Mutations in a minibinder against a TauD/TfdA family dioxygenase

The target was a TauD/TfdA family dioxygenase from an Anaerolineae bacterium, possibly a single domain of it, with this sequence: MDLLKAIQQNGYVLIKDVGLDNPDHALESAVATFARPISYLGLPLVMDLKPKPGFQPASYAGTGVFDLHTDLSWFEKPPKYIAMFCVMPESAGGGIPLLADGWQAIDALDAADVAYLQTHPITFPPPDHIDYAPLTAPLITQRDEGPFIRFRYDLLDNPSQPVQNFFAAVNDNLIHVDVSPGSMFIFDNDRMLHGRTELKGGLTSDRHFKRLYGEAK

The starting binder had 93 residues: LSSGESRELAEELEQIRLFILQIIAKNQRDRLEKLREKLQKIKDRFINPGSTAGKRLKGKLVHIQFLVRKAQDKFDYRVMKALFQILEDFLRQ

The two are predicted to dock like this:
């Protein structure tokens, strides 16, 4: 399967039967075929995503809804690709991975809203526990391949009407990613918004994913 | 919206406003899920996504639903007062 072609065409790719023998190697090998694995903030290259006490509900280790967003919105150059490996989906049926095509959402907006989002800088702060400078930049930037999107709604202060309209538009066409143990999905962080549903098991949830970032070669 | 639908929407939003006031006044955290359900019913019934006004209404309702979820995660009177103000501004239109 040509993973990069599928991601370029659809924004993401789902690989349902990778197997559980060596998840870290599977992630690194898949991403390495078209991108360079990369880490941020001194964190491990392959990150375990499990519920942990003390985290905000809308976070990688939280238990609440994680609203549709792009990763590392406070970085000038966020990761281009995100790969996710399902070790264990939540047995109770929550924590379902969500994707939304941000280009489709932009196409659904009025032209005045798109113009606003392309020209009006927004301050994107880091999450509370991260000591890093916020970034002020437009939500939408035009690029040769298509619009680049930076978005983290839960951290925005008093979002304007056009930002609210974009948030509603991405929520109109949710993709529920059909994962099982040994599934992997990889998506374009410039184009796709991602999140998850609430964990039904709270801090006792058995949900376990692994994440790897990639940058374009 | 027809004039009958617009009056009905205004009546439903006024009931939501009163419901929020009761939650704030009596610290009724347990009623936030019911508030979310009421907002979803309004959204399902009244939104015309093809118009600029419909898109703006949807944007406002989705933002209100988001704030209710935020209040469910950590109850905060400032969030609830912001919800109340958004609804008051909305009803003036």
């Amino acid at each position: 399967m040509d993973l990069l072609k599928a991601i370029q065409q659809n924004g993401y790719v789902l690989i349902k039967d990778v197997g559980l023998d060596n998840p870290d190697h599977a992630l690194e090998s898949a991403v390495a075929t078209f991108a360079r694995p990369i880490s941020y903030l001194g964190l491990p290259l392959v990150m375990d995503l499990k519920p942990k006490p003390g985290f905000q509900p809308a976070s990688y280790a939280g238990t609440g809804v994680f609203d549709l967003h792009t990763d590392l919105s406070w970085f000038e150059k966020p990761p281009k690709y995100i790969a996710m490996f399902c070790v264990m989906p939540e047995s109770a049926g929550g924590g379902i991975p969500l994707l939304a095509d941000g280009w489709q959402a932009i196409d659904a907006l009025d032209a005045a809203d798109v113009a606003y989002l392309q020209t009006h800088p927004i301050t994107f702060p880091p999450p509370d526990h991260i000591d890093y400078a916020p970034l002020t930049a437009p939500l939408i930037t035009q690029r040769d391949e298509g619009p680049f999107i930076r978005f983290r709604y839960d951290l925005l202060d008093n979002p304007s009407q056009p930002v609210q309209n974009f948030f509603a538009a991405v929520n109109d066409n949710l993709i529920h990613v059909d994962v099982s143990p040994g599934s992997m999905f990889i998506f374009d962080n410039d184009r796709m918004l991602h999140g998850r549903t609430e964990l039904k098991g709270g801090l006792t949830s058995d949900r376990h994913f692994k994440r790897l970032y990639g940058e374009a070669k | 919206l027809s004039s009958g639908e617009s009056r009905e929407l205004a009546e439903e939003l006024e009931q939501i406003r009163l419901f929020i006031l009761q939650i704030i006044a009596k610290n009724q955290r347990d009623r936030l899920e019911k508030l979310r359900e009421k907002l979803q019913k309004i959204k399902d019934r009244f939104i015309n996504p093809g118009s600029t006004a419909g898109k703006r209404l949807k944007g406002k309702l989705v933002h209100i639903q988001f704030l209710v979820r935020k209040a469910q995660d950590k109850f905060d009177y400032r969030v609830m007062k912001a919800l109340f103000q958004i609804l008051e501004d909305f009803l003036r239109q």

The site on the target combined a helical surface, including Tyr153, Gln161, Gln164, Asn165, Phe167 and Ala168, with the acidic residues Asp67, Asp110 and Asp172. The binder met it with its third helix. Every structure here was predicted and every binding outcome inferred from those predictions, with nothing measured. Each mutant of the binder was made from, and compared with, the best design so far, called the baseline.

The first mutation, H63L, replaced a histidine that hydrogen-bonded to target Tyr153 and lay against Tyr153, Pro159 and Gln164. The predicted verdict was greatly reduced binding. Leu63 touched target Gln164 and Phe167, and the binder shifted, its Val62 reaching target Asn171 while its Thr52 and Lys55 lost their polar links. Leucine cannot replace the histidine's hydrogen bond, which may have helped position the helix.

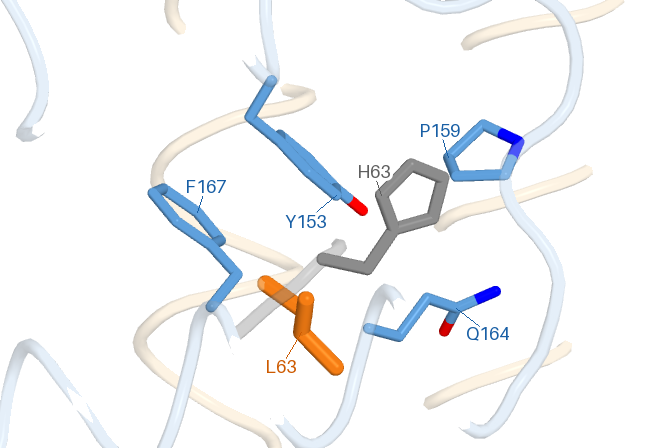
H63L with target Tyr153, Pro159, Gln164 and Phe167, the old side chain in gray, the new in orange and the target's residues in blue. These views use one predicted model apiece and draw its polar contacts as dashes; the text goes by what most predictions agree on, which may be fewer bonds.

F90W changed a phenylalanine in the binder's fourth helix that had no lasting contact with the target. With this mutation, the complex was predicted to be more stable. Trp90 made no lasting contact either, and binder Lys60 lost a hydrogen bond to target Gln161, so the contacts did not explain the gain. F90W was carried forward into the baseline.

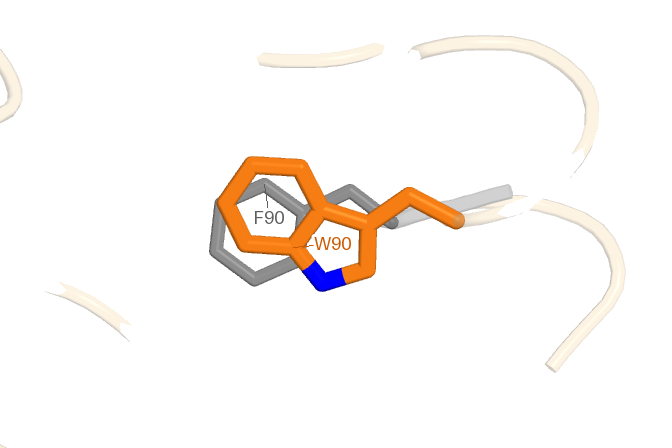
F90W, with no target residue near enough to be drawn.

L87P altered another fourth-helix residue without a steady partner on the target. Once it was in the sequence, computed affinity was much lower. Pro87 also stayed off the target, and binder Lys58 lost contact with target Ala168. Proline lacks the backbone hydrogen a helix needs, so it probably disturbed the binder's fold.

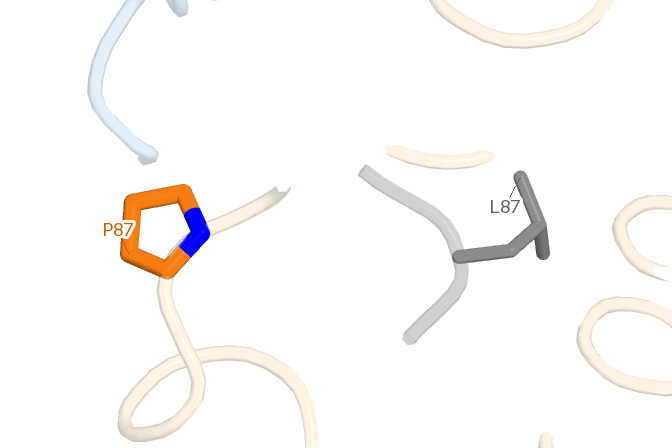
L87P, with the old binder laid onto the new pose and no target residue near enough to be drawn.

In L39I+T52S+R56N, the second-helix leucine had no steady target contact, the threonine hydrogen-bonded to target Asp110, and the arginine rested on target Gln161 and made a backbone hydrogen bond with it. Introducing the three was predicted to raise binding. Ile39 stayed off the target, Ser52 and Asn56 preserved the old contacts, and Asn56 added a hydrogen bond to target Asn165, while binder Lys58 left target Ala168. The new bond may have helped, but no mutation could be credited alone. All three joined F90W in the baseline.

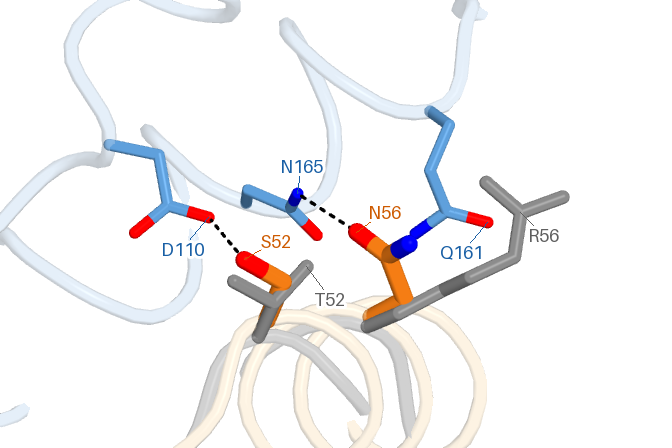
R56N and T52S with target Asp110, Gln161 and Asn165.

G59R replaced a glycine that only grazed target Gln161, Gln164, Asn165 and Ala168. The mutant showed far poorer predicted binding. Arg59 pressed on target Asn165 and Ala168, and binder Lys58 on target Asp172, but the links from binder Ser52 and Lys55 to target Asp110 disappeared, as did the backbone bond between binder Asn56 and target Gln161. The added bulk probably kept the helix from seating closely.

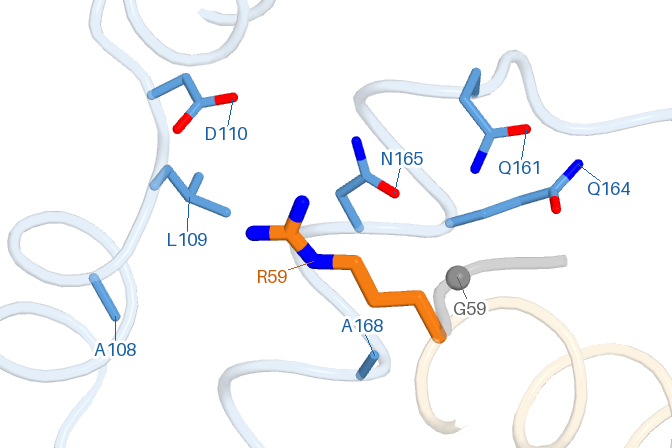
G59R with target residues including Asp110, Gln161, Asn165 and Ala168.

K60R exchanged a lysine lying against target Gln161 for another basic residue. In the model, this binder engaged the target about as tightly as the baseline did. Arg60 hydrogen-bonded to the same glutamine and seemed an equivalent substitute, but it was not retained.

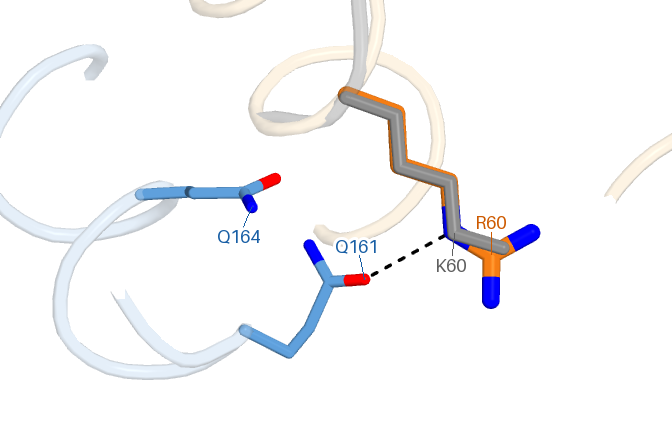
K60R with target Gln161 and Gln164.

K60A+H63Q+F66L changed that lysine, the histidine bonded to target Tyr153, and a phenylalanine nestled among target Asp67, Tyr153, Asp154 and Phe167. The computed verdict was sharply reduced binding. The binder could not be placed reliably, leaving its contacts unknown. Removing two central rings was a plausible cause, though the three effects could not be separated.

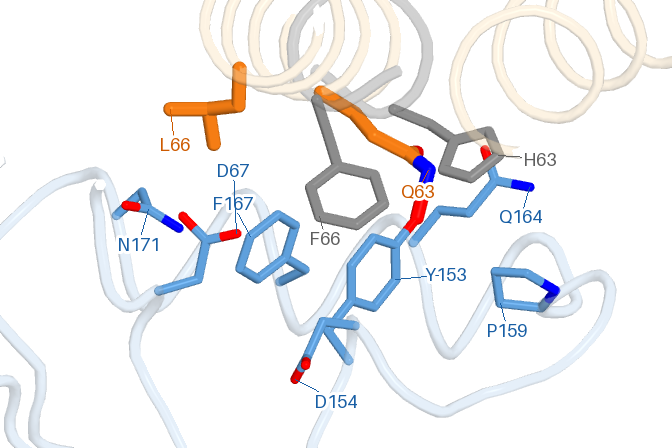
F66L and H63Q with target residues including Tyr153, Pro159, Gln164 and Phe167.

F66R changed that phenylalanine alone, putting a charge beside target Asp67, Tyr153, Asp154 and Phe167. The resulting complex was expected to be much less stable. Arg66 touched all of these but Asp154 and formed a salt bridge with Asp67. The charge pair apparently could not compensate for losing a ring beside two aromatic residues.

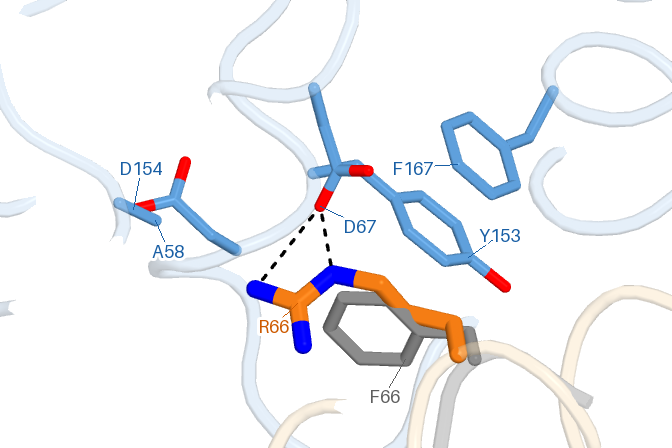
F66R with target Ala58, Asp67, Tyr153, Asp154 and Phe167.

H63I put a branched hydrocarbon in place of the histidine held by target Tyr153, Pro159 and Gln164. With it in the sequence, predicted affinity was far lower. Ile63 kept only the Gln164 contact, and the binder again shifted, its Val62 meeting target Asn171 as bonds to target Asp110 and Gln161 broke. The resemblance to H63L suggested that this position needed histidine's flat, polar ring.

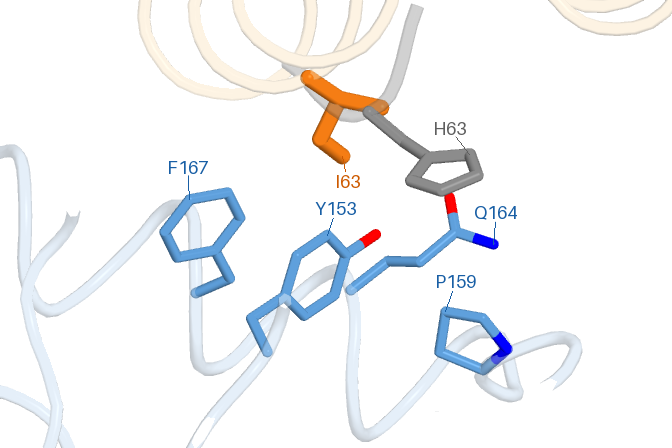
H63I with target Tyr153, Pro159, Gln164 and Phe167.

N56T replaced the asparagine bonded to target Gln161 and Asn165. Introducing it was predicted to leave binding essentially intact, and the baseline stood. Thr56 kept the Gln161 contacts but not the Asn165 bond, while binder Lys58 regained target Ala168. The Asn165 bond therefore seemed dispensable, or its loss was offset.

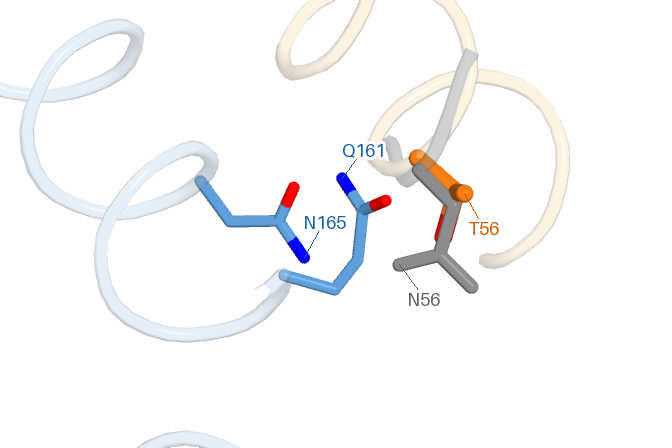
N56T with target Gln161 and Asn165.

K55Y+N56Q+H63M altered the same asparagine, the histidine at target Tyr153, and a lysine that paired with target Asp110 and hydrogen-bonded to the backbone of Ala108. This mutant showed much poorer modelled binding. No dependable arrangement of the complex emerged. Losing the histidine may have sufficed, although tyrosine also removed the charge that Asp110 had paired with.

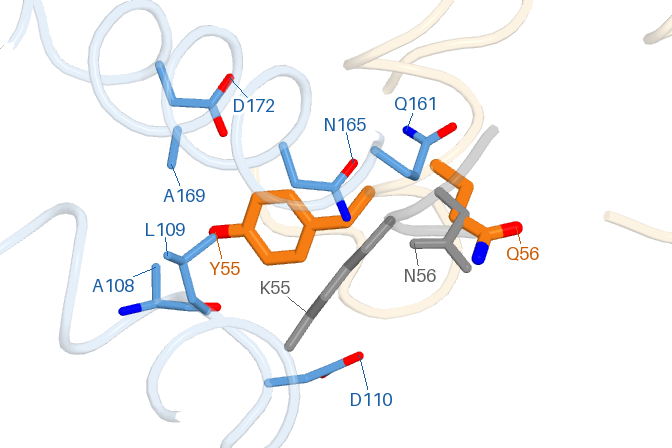
K55Y and N56Q with target residues including Ala108, Asp110, Gln161 and Asn165.

N56Q+K60N+F66V changed both binder residues resting on target Gln161, along with the phenylalanine beside target Tyr153 and Phe167. This binder was predicted to engage far less tightly than the baseline. Gln56 and Asn60 both bonded to target Gln161 and binder Lys58 regained target Ala168, but the Asn165 bond was gone, and Val66 no longer reached target Asp67 or Asp154. The small valine was a likely contributor, though its effect was not isolated.

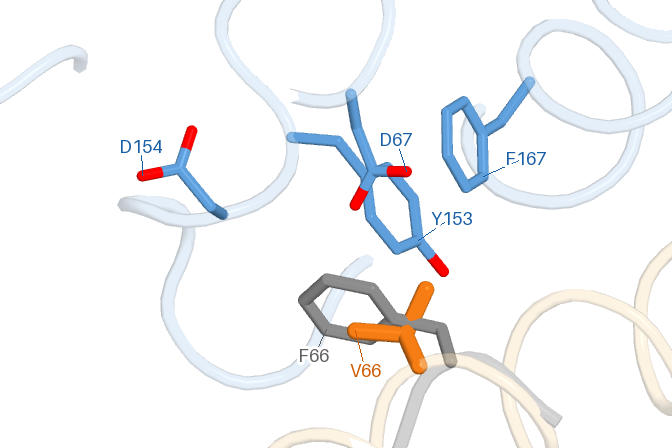
F66V with target Asp67, Tyr153, Asp154 and Phe167.

K58L+F66M+R69M replaced that phenylalanine, a lysine paired with target Asp172, and an arginine that paired with target Asp67 and lay on Val65. The predicted verdict was a large loss of binding. The binder's placement was too uncertain to assign contacts. Giving up two charges and a ring together probably left it poorly matched to this acidic and aromatic site.

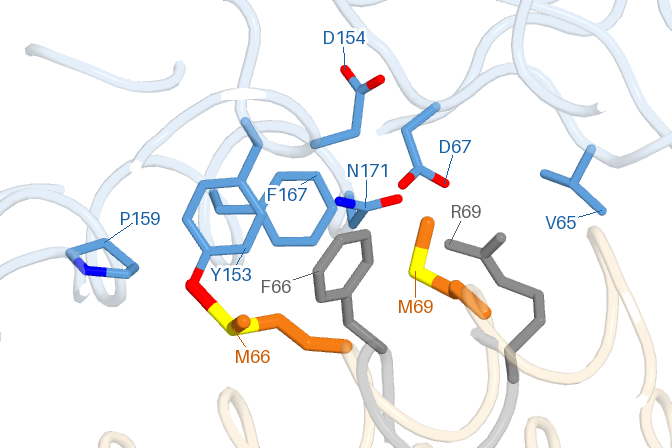
F66M and R69M with target residues including Val65, Asp67, Tyr153 and Phe167.

K60Q substituted a neutral amide for the lysine against target Gln161. With this change, the complex was computed to be less stable. Gln60 kept that contact and added a hydrogen bond, so the contacts did not account for the decline. Since arginine had been tolerated, positive charge may have mattered here.

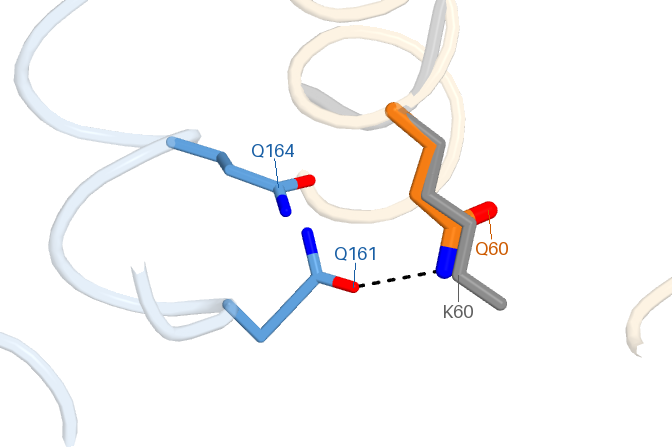
K60Q with target Gln161 and Gln164.

G59Y placed a ring where glycine had skimmed target Gln161, Gln164, Asn165 and Ala168. Once it was present, expected affinity was much lower. Tyr59 lay against target Asn165, Ala168 and Ala169, while the same bonds to Asp110 and Gln161 vanished as with G59R. That two chemically different large residues acted alike pointed to a lack of room.

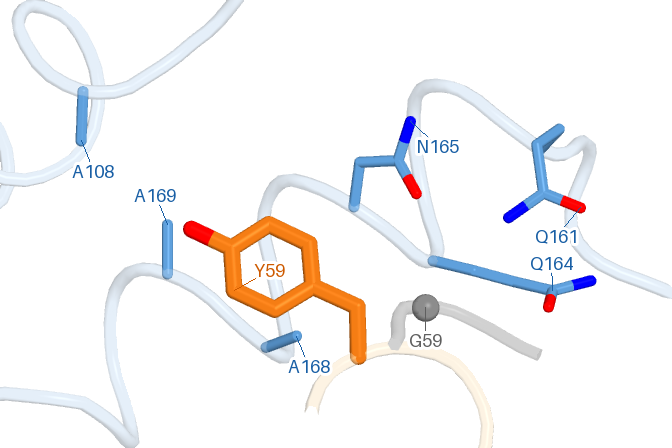
G59Y with target residues including Asn165, Ala168 and Ala169.

F66I made the residue among target Asp67, Tyr153, Asp154 and Phe167 aliphatic. Introducing it lowered predicted binding. Ile66 reached only the two aromatic residues. The penalty was milder than with arginine, suggesting that a nonpolar side chain could partly stand in for the ring.

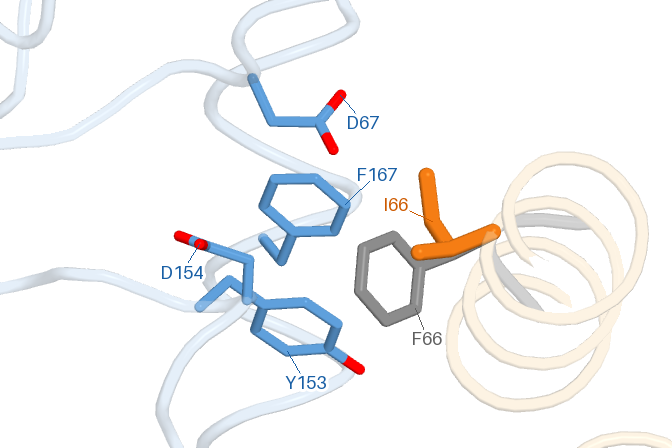
F66I with target Asp67, Tyr153, Asp154 and Phe167.

F66Y added a hydroxyl to the ring touching those same target residues. The mutant showed roughly unchanged predicted binding and was not kept. Tyr66 contacted target Asp67, Tyr153 and Phe167 but not Asp154, which implied that the ring mattered more than that contact.

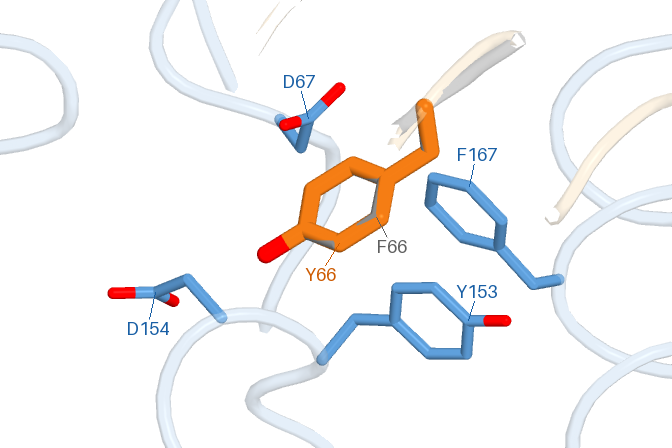
F66Y with target Asp67, Tyr153, Asp154 and Phe167.

D73L replaced an aspartate that rested on target Pro57, near the like charge of target Glu198. This binder was modelled to engage about as tightly as the baseline, which stayed in place. Leu73 kept the proline contact without the charge, so any repulsion had probably cost little.

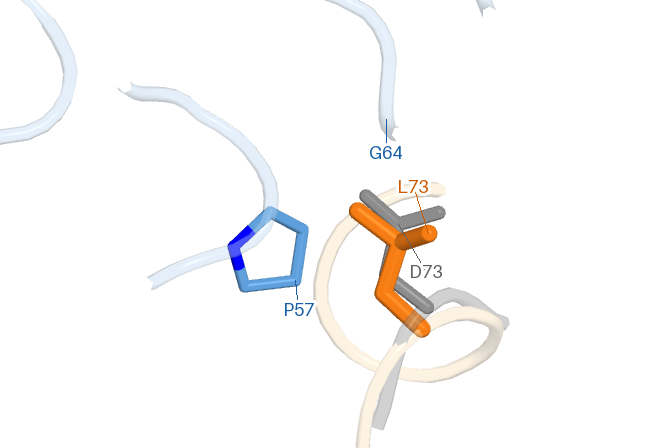
D73L with target Pro57 and Gly64.

The best design overall carried L39I+T52S+R56N+F90W. It had a confidently modelled interface and was predicted to bind far better than the starting binder. Its sequence was: LSSGESRELAEELEQIRLFILQIIAKNQRDRLEKLREKIQKIKDRFINPGSSAGKNLKGKLVHIQFLVRKAQDKFDYRVMKALFQILEDWLRQ

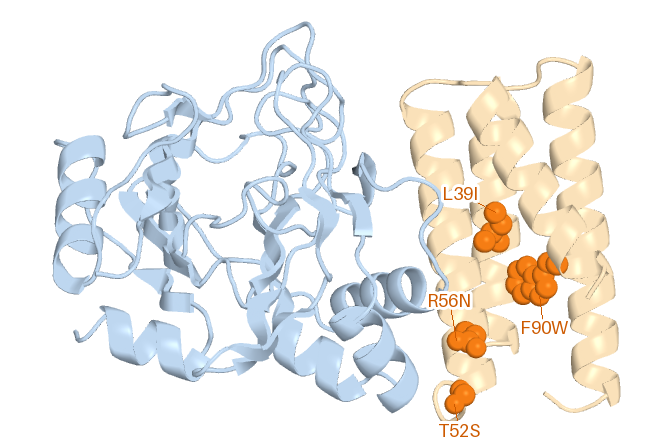
The whole final complex, with the target in pale blue, the binder in pale orange and the side chains that differ from the start as orange spheres.

The predictions favored a third helix seated closely on the target, with three binder positions at its center: histidine at 63 to bond with target Tyr153, phenylalanine or tyrosine at 66 beside target Tyr153 and Phe167, and glycine at 59 facing target Asn165 and Ala168. Around these, the best design kept a small hydroxyl residue at 52 and lysine at 55 for target Asp110, and basic residues at 58 and 69 for target Asp172 and Asp67, though none of these was varied alone. Binder position 60 favored lysine or arginine, 56 accepted asparagine or threonine, and 73 accepted aspartate or leucine. Away from the interface, tryptophan was preferred at 90 for reasons the contacts did not reveal. The predictions argued against bulk at 59, aliphatic residues at 63, nonaromatic residues at 66 and proline at 87 in the fourth helix.